User: The target is a DUF3347 domain-containing protein from an Acidobacteriota bacterium, possibly just one domain of it, and the binder is a 72-residue minibinder.

Target: MTFALSLFLALLLGSPPEGLPPAEGLPPAEGLAPEEKPLFTPSESARLARADSLDDRIRVYESASKRMREEIERMAGKDAFGAIPAALETWASLLGRSLEDIGANTPPDRKKSKRLIKYEIQVRKSVDGMRDLKIKSPIELADAFDAFLLEAEEVRKGFMEILFLGR

Starting binder: DDDDDDDIDRDDLIQVLVDAIRFLFPGPDEDKYVAEFEAKVANLTSPSDILAAFDRRKAKIQRIRRRRRRRR

Structure prediction before any mutation:
Amino acid sequence: MTFALSLFLALLLGSPPEGLPPAEGLPPAEGLAPEEKPLFTPSESARLARADSLDDRIRVYESASKRMREEIERMAGKDAFGAIPAALETWASLLGRSLEDIGANTPPDRKKSKRLIKYEIQVRKSVDGMRDLKIKSPIELADAFDAFLLEAEEVRKGFMEILFLGR
Amino acid sequence: DDDDDDDIDRDDLIQVLVDAIRFLFPGPDEDKYVAEFEAKVANLTSPSDILAAFDRRKAKIQRIRRRRRRRR
């Protein structure tokens, strides 16, 4: 008996072992990042992986950004404010990823991409929308909104560099 | 695809390009450059025409700034 419960360690499970011995399952332990959220739905990931042009990649970023904005607005409309800070962080990460990808994949001739212009407009409108939502939200969320707004403005500046500071 | 490219709202496009002027050419003449651009696009409705006008204004402002640097 002295280590009978300890011998169930071969049945390791990330959840508490007092429920079921996890004889077949490995605990999803230290290798898992439990607070990491995927940036893309499976459909968006597949579209991004198969994109043959910069414009197609931008369309995926536009779609994901719109989805994240709508999710935050839906949470606020239900007074589900607790999840909004994490959602804002995920959305800021998407915007930053999009700037890195678009910057890395901009053609050398630097023709103005109308798709990138539309995406920048969407980001600007999103900044305005989140500024308004911040006013309507509990003050405890103000720092989370401000962090998103700052990142989104830096991303907009990056798009203007790509679009208008070409050689 | 072409429909999406031509589907930029006129006022949104002008605002992006105003923001671009302020980003590219900050300083005491910033408001002047914005006003001149707004005047040039006031009668334009096509996104392609508005973008072409921006390109011409950008090039002109760049030439003005190169002349000022030479006059040191």

What does the site look like?

Reply: It is mostly helical. The target offers nonpolar side chains at I117, I121, M160, F164 and the loop residue L165, among charged ones such as K114, K118, E120, R124, K125, R156, K157 and E161. All structures and outcomes here are computed predictions, not measurements.

User: The first step is I to Q at position 8, in a binder loop. I8 lies against the target's K114, I117 and K118. What happens?

Reply: The design ranks worse. Q8 only grazes target K125, and binder D4 loses its links to target R115 and K118. A polar amide probably suits I117 and the lysines' carbon chains less well than isoleucine does.

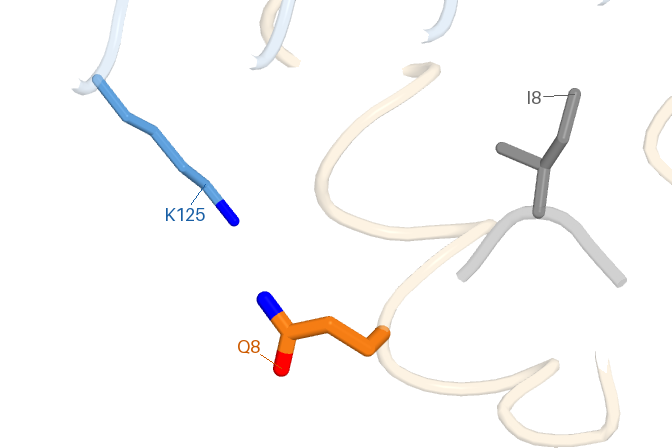
I to Q at position 8 near target K125, with the old binder laid onto the new pose; in close-ups the old side chain is gray, the new one orange and target residues blue. These views use one predicted model apiece and draw its polar contacts as dashes; some don't hold up in repeat predictions, and the text doesn't count them.

User: What about Q to Y at position 15, in the binder's first helix? Q15 rests on target R124.

Reply: The ranking holds level, so the starting design remains the current lead. Y15 rests on R124 too. Binder D4 loses the same links as before, which suggests that their loss alone does not explain the previous step.

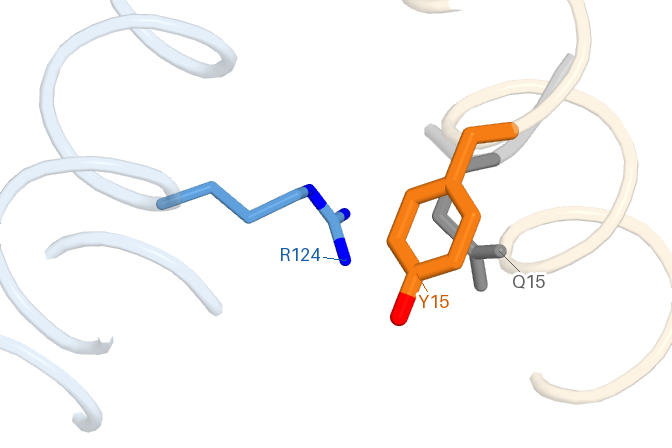
Q to Y at position 15, beside target R124.

User: Further along that helix, F23 touches the target's K157, M160 and E161. How does F to W at position 23 fare?

Reply: It is predicted to be tolerated, with no gain. W23 keeps K157 and E161 but trades M160 for L165, while binder L24 leaves target F164. The larger ring seems only to rearrange the packing.

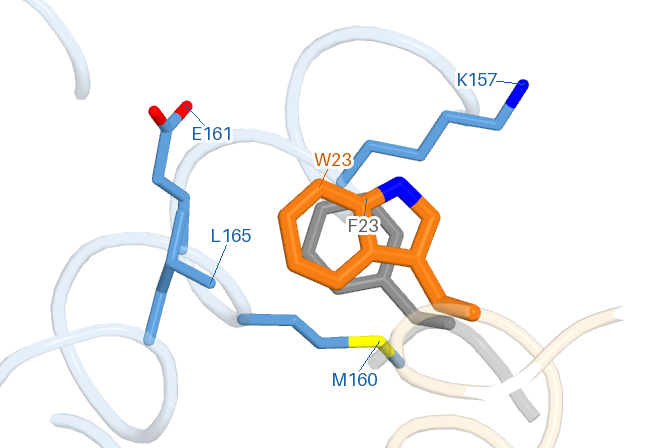
F to W at position 23, with target K157, M160, E161 and L165.

User: And F to M at position 23, replacing that same ring against K157, M160 and E161?

Reply: This is a better predicted binder, and it becomes the current lead. M23 keeps target K157 and M160 and lets go of E161. Binder V16 now reaches M160, though L24 again leaves F164. A slim, flexible chain may let the helix settle more comfortably than either ring does.

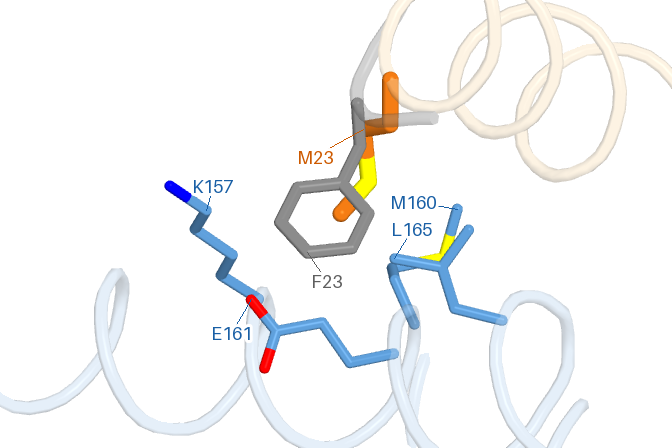
F to M at position 23, with target K157, M160, E161 and L165.

User: Next is D to E at position 5. D5, in the binder's opening loop, leans on target K114.

Reply: The prediction is essentially unchanged. E5 keeps both the negative charge and the contact with K114. Elsewhere, the salt bridge from binder D19 to target R156 disappears without evident cost.

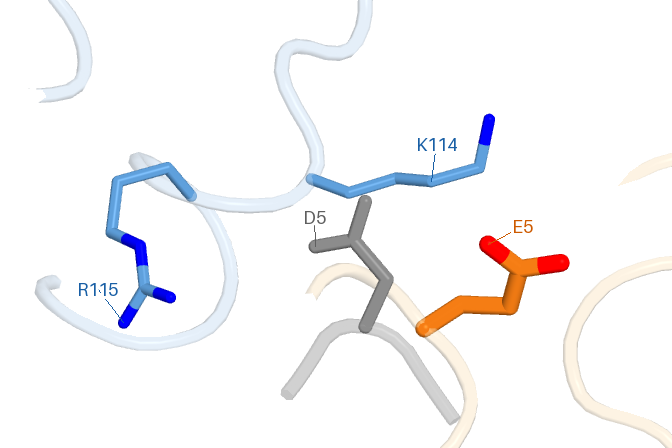
D to E at position 5, near target K114 and R115.

User: In the binder's third helix, F54 meets target F164. What does F to L at position 54 do?

Reply: It is predicted to bind worse. L54 still reaches F164, but binder V16 no longer does, and new contacts from the first helix to target E120, R156 and M160 do not make up the difference. Leucine may lack the broad, flat face that suits a neighboring ring.

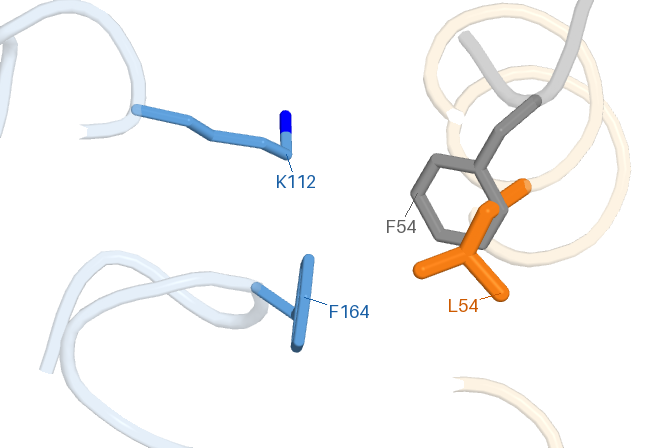
F to L at position 54, with target K112 and F164.

User: How about F to Y at position 54, again where the binder meets F164?

Reply: That replacement is predicted to be harmless, though no improvement. Y54 stays against F164, and binder D19 now touches target M160 and lies near the like charge of E120. Set beside the leucine result, this suggests that the ring matters and a hydroxyl can be accommodated.

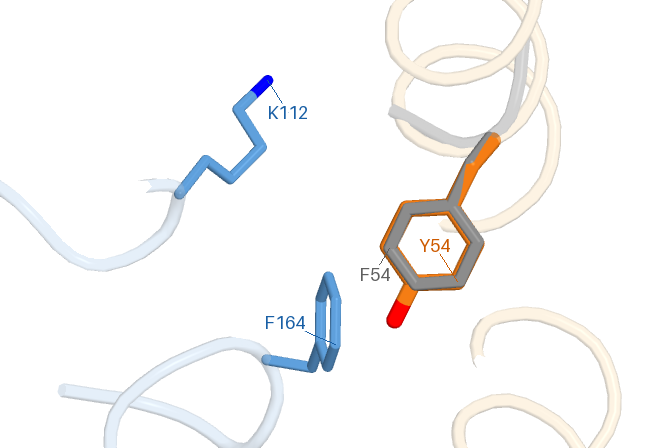
F to Y at position 54, with target K112 and F164.

User: V16, in the binder's first helix, sits against the target's I121, M160 and F164. What comes of V to Y at position 16?

Reply: The result is a poorer predicted binder. Y16 keeps those partners, adds target I117 and E120, and hydrogen bonds to E120. More contact need not mean a better fit: the ring is probably too bulky for this central spot.

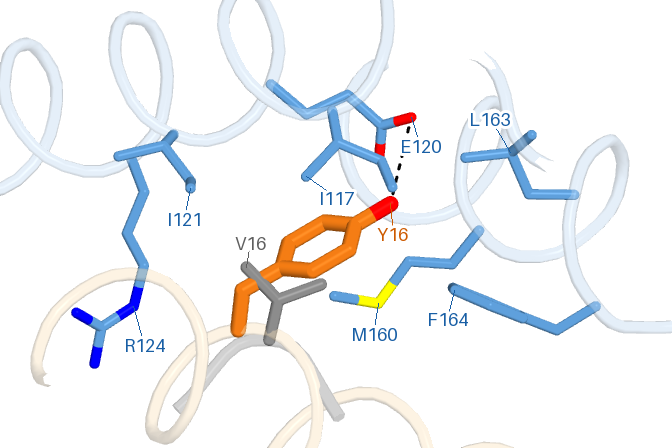
V to Y at position 16, among target I117, E120, I121, R124, M160, L163 and F164.

User: And V to T at position 16, starting from the same contacts with I121, M160 and F164?

Reply: It ranks better, so T16 joins M23 in the current lead. T16 gives up I121, keeps M160 and F164, and hydrogen bonds to target E120. New backbone hydrogen bonds join binder D6 to target K114 and K118, and binder D12 to target R124. Tyrosine also bonds to E120, so the likely advantage is supplying a hydroxyl at roughly valine's size.

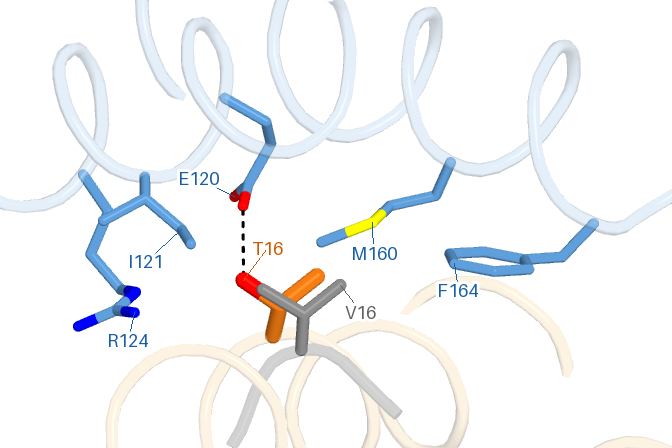
V to T at position 16, among target E120, I121, R124, M160 and F164.

User: Now take I to V at position 8, where I8 still lies along target K114, I117 and K118.

Reply: It ranks alongside the current lead, which keeps I8. V8 loses K114 but holds I117 and K118. Given the glutamine result, nonpolar character seems to count for more here than exact length.

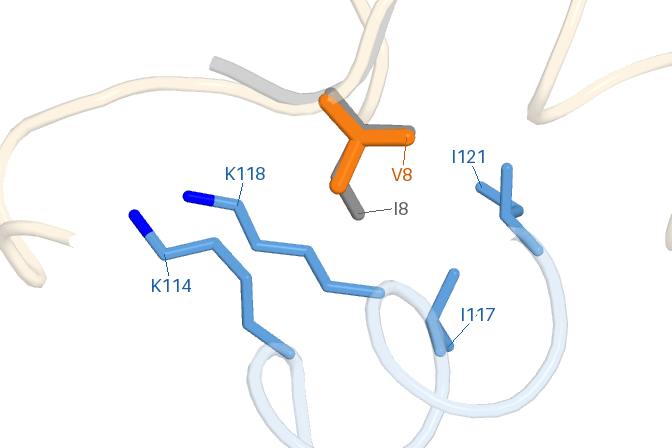
I to V at position 8, with target K114, I117, K118 and I121.

User: What about F to V at position 54, where the binder's ring rests on target F164?

Reply: This replacement is predicted to be damaging. The pose shifts, and V54 merely brushes target K112. Hydrogen bonds from binder D6 to target K114 and from binder K58 to the F164 backbone both vanish. As with leucine, losing the aromatic face is the likely cause.

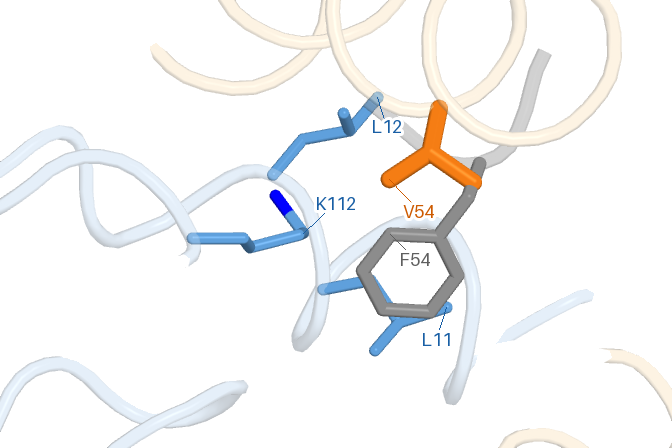
F to V at position 54, with the old binder laid onto the new pose and target L11, L12 and K112 drawn.

User: Binder D7, in the opening loop, hardly reaches target K114. How does D to G at position 7 do?

Reply: It makes no real difference to the ranking. G7 has only a faint contact with target K118, and binder D6 loses its backbone hydrogen bonds to K114 and K118. Neither the D7 side chain nor those bonds appear essential.

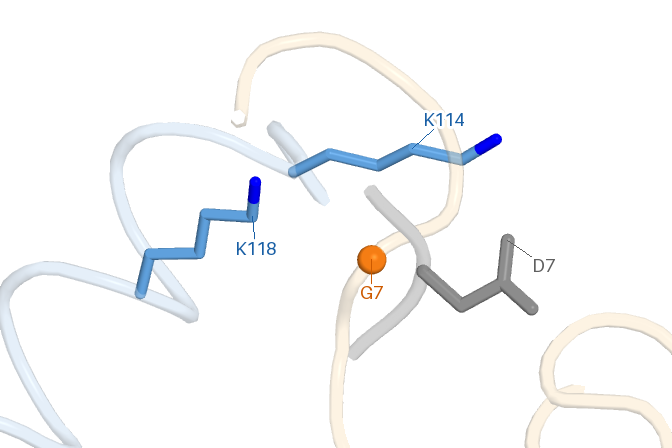
D to G at position 7, near target K114 and K118.

User: The next step is A to W at position 20. A20, in the first helix, is tucked against target M160 and F164.

Reply: The design is predicted to bind far worse. W20 keeps those neighbors, reaches target L163 and hydrogen bonds to E120, while binder L24 loses target E161. Alanine probably allows a close approach of the helix that a bulky indole disturbs.

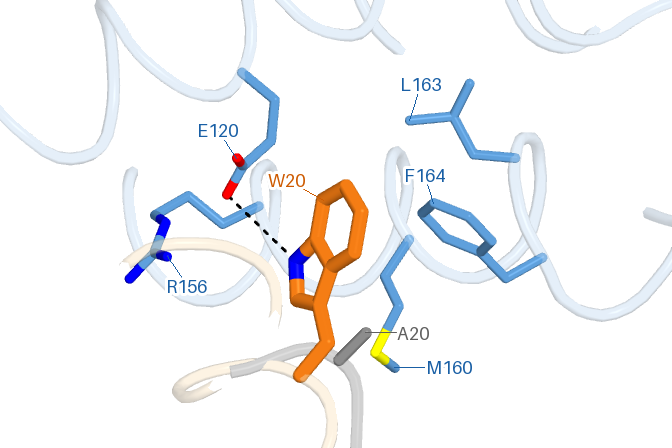
A to W at position 20, with target E120, R156, M160, L163 and F164.

User: K58, in the binder's third helix, hydrogen bonds to the backbone of target F164. What of K to R at position 58?

Reply: The predicted effect is neutral, and the lysine stays. R58 makes the same bond and also leans on F164, while binder L51 touches target I117. Either long, basic side chain can apparently serve as the donor.

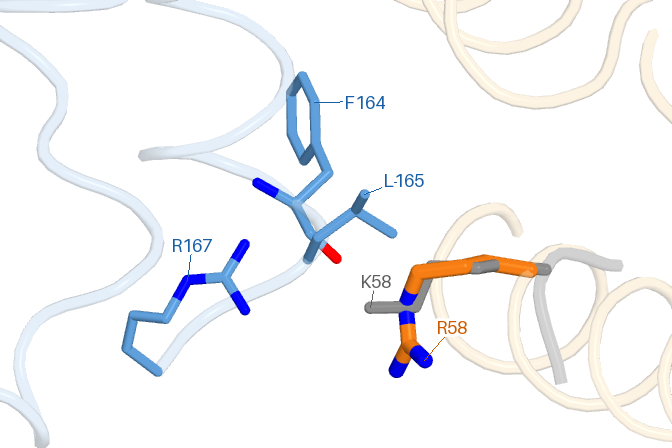
K to R at position 58, with target F164, L165 and R167.

User: Binder D12, in the first helix, touches target I121, makes a backbone hydrogen bond with R124 and forms a salt bridge with K125. What follows from D to Y at position 12?

Reply: A much poorer predicted binder. Y12 lies against the same residues but makes neither polar link. Binder D9 takes up a salt bridge with K125, which does not rescue the design, and D6 loses its backbone bonds. A small acid probably suits this basic patch better, although the step cannot separate charge from size.

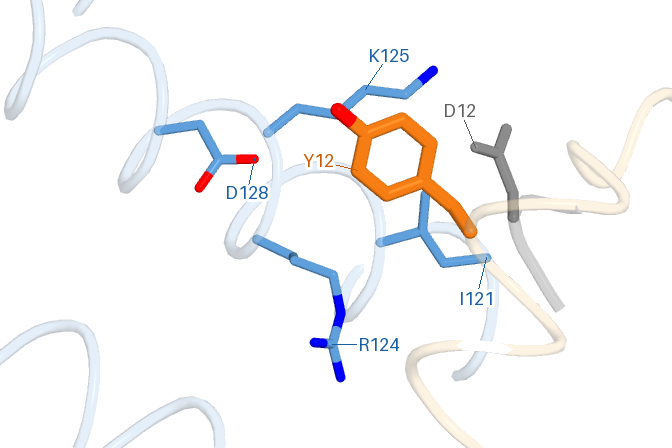
D to Y at position 12, with target I121, R124, K125 and D128.

User: Then K to A at position 58, where the lysine bonds to the target's F164 backbone?

Reply: It is predicted to be tolerated, with no advantage. A58 has no lasting contact with the target, while binder F25 meets target L165 and binder L51 meets target I117. The hydrogen bond seems dispensable, or those new contacts offset its loss.

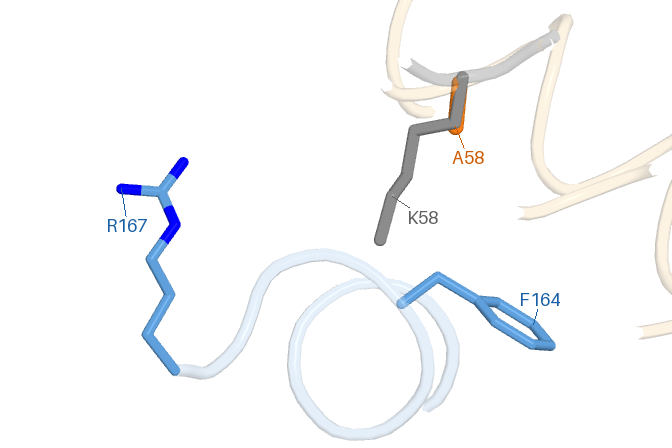
K to A at position 58, with target F164 and R167.

User: What about D to Q at position 2? D2, at the binder's tip, makes no consistent contact with the target.

Reply: The ranking stays about where it is. Q2 is just as detached, so the charge here probably matters little to the interface.

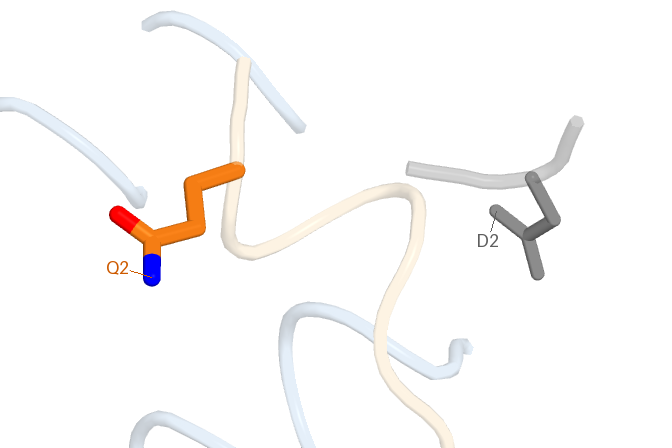
D to Q at position 2, with the old binder laid onto the new pose and no target residue near enough to draw.

User: Binder D6, in the same loop, makes backbone hydrogen bonds with target K114 and K118. How does D to T at position 6 fare?

Reply: It is predicted to bind about as well as the current lead. T6 loses the K114 bond, keeps the backbone bond with K118 and adds another hydrogen bond to that lysine. Backbone bonding needs no particular side chain, which may explain the tolerance.

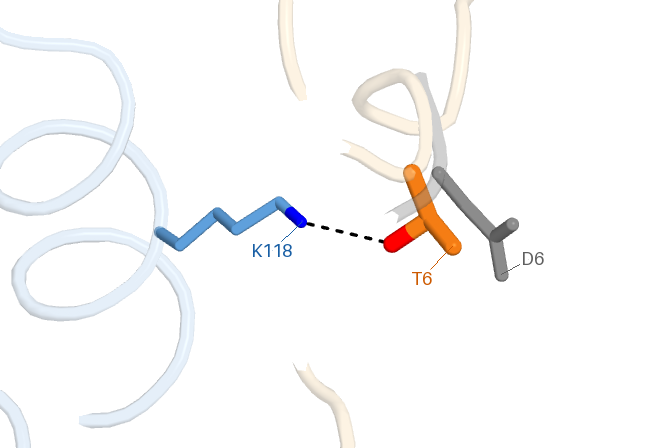
D to T at position 6, beside target K118.

User: Which design comes out best overall?

Reply: The one carrying F to M at position 23 and V to T at position 16. It ranks far better than the start and its interface is predicted with confidence, though whether it really binds is unknown.

Final binder: DDDDDDDIDRDDLIQTLVDAIRMLFPGPDEDKYVAEFEAKVANLTSPSDILAAFDRRKAKIQRIRRRRRRRR

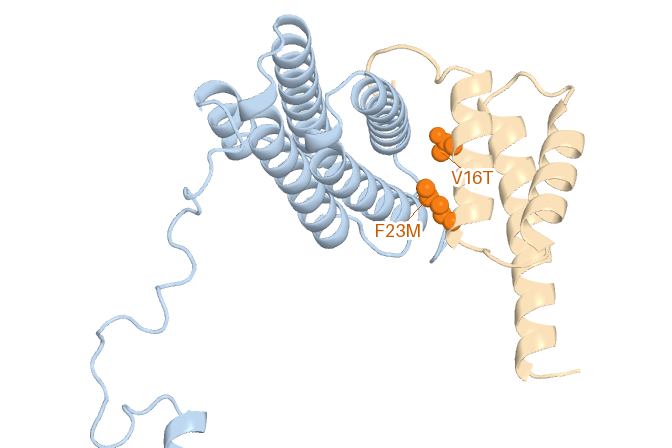
The whole final complex, with the target pale blue, the binder pale orange and the side chains that differ from the start as orange spheres.

User: So what does this target want from a binder?

Reply: The predictions favor a helix fitted closely against the target's M160 and F164. On that binder helix, they favor a compact hydroxyl-bearing residue at 16 that can reach target E120, a small residue at 20, flexible methionine over a ring at 23, and aspartate at 12 facing target R124 and K125. Binder L17 and L24 add nonpolar contact, and D19 forms salt bridges with target R124 and R156, but these positions go untested.

Outside that helix, the predictions favor an aromatic residue, F or Y, at binder position 54 against target F164, and a branched nonpolar one, I or V, at 8 against target I117. Binder positions 2, 5, 6, 7, 15 and 58 accept the replacements tried without benefit. The changes to avoid are large rings at 12, 16 or 20, glutamine at 8, and leucine or valine at 54.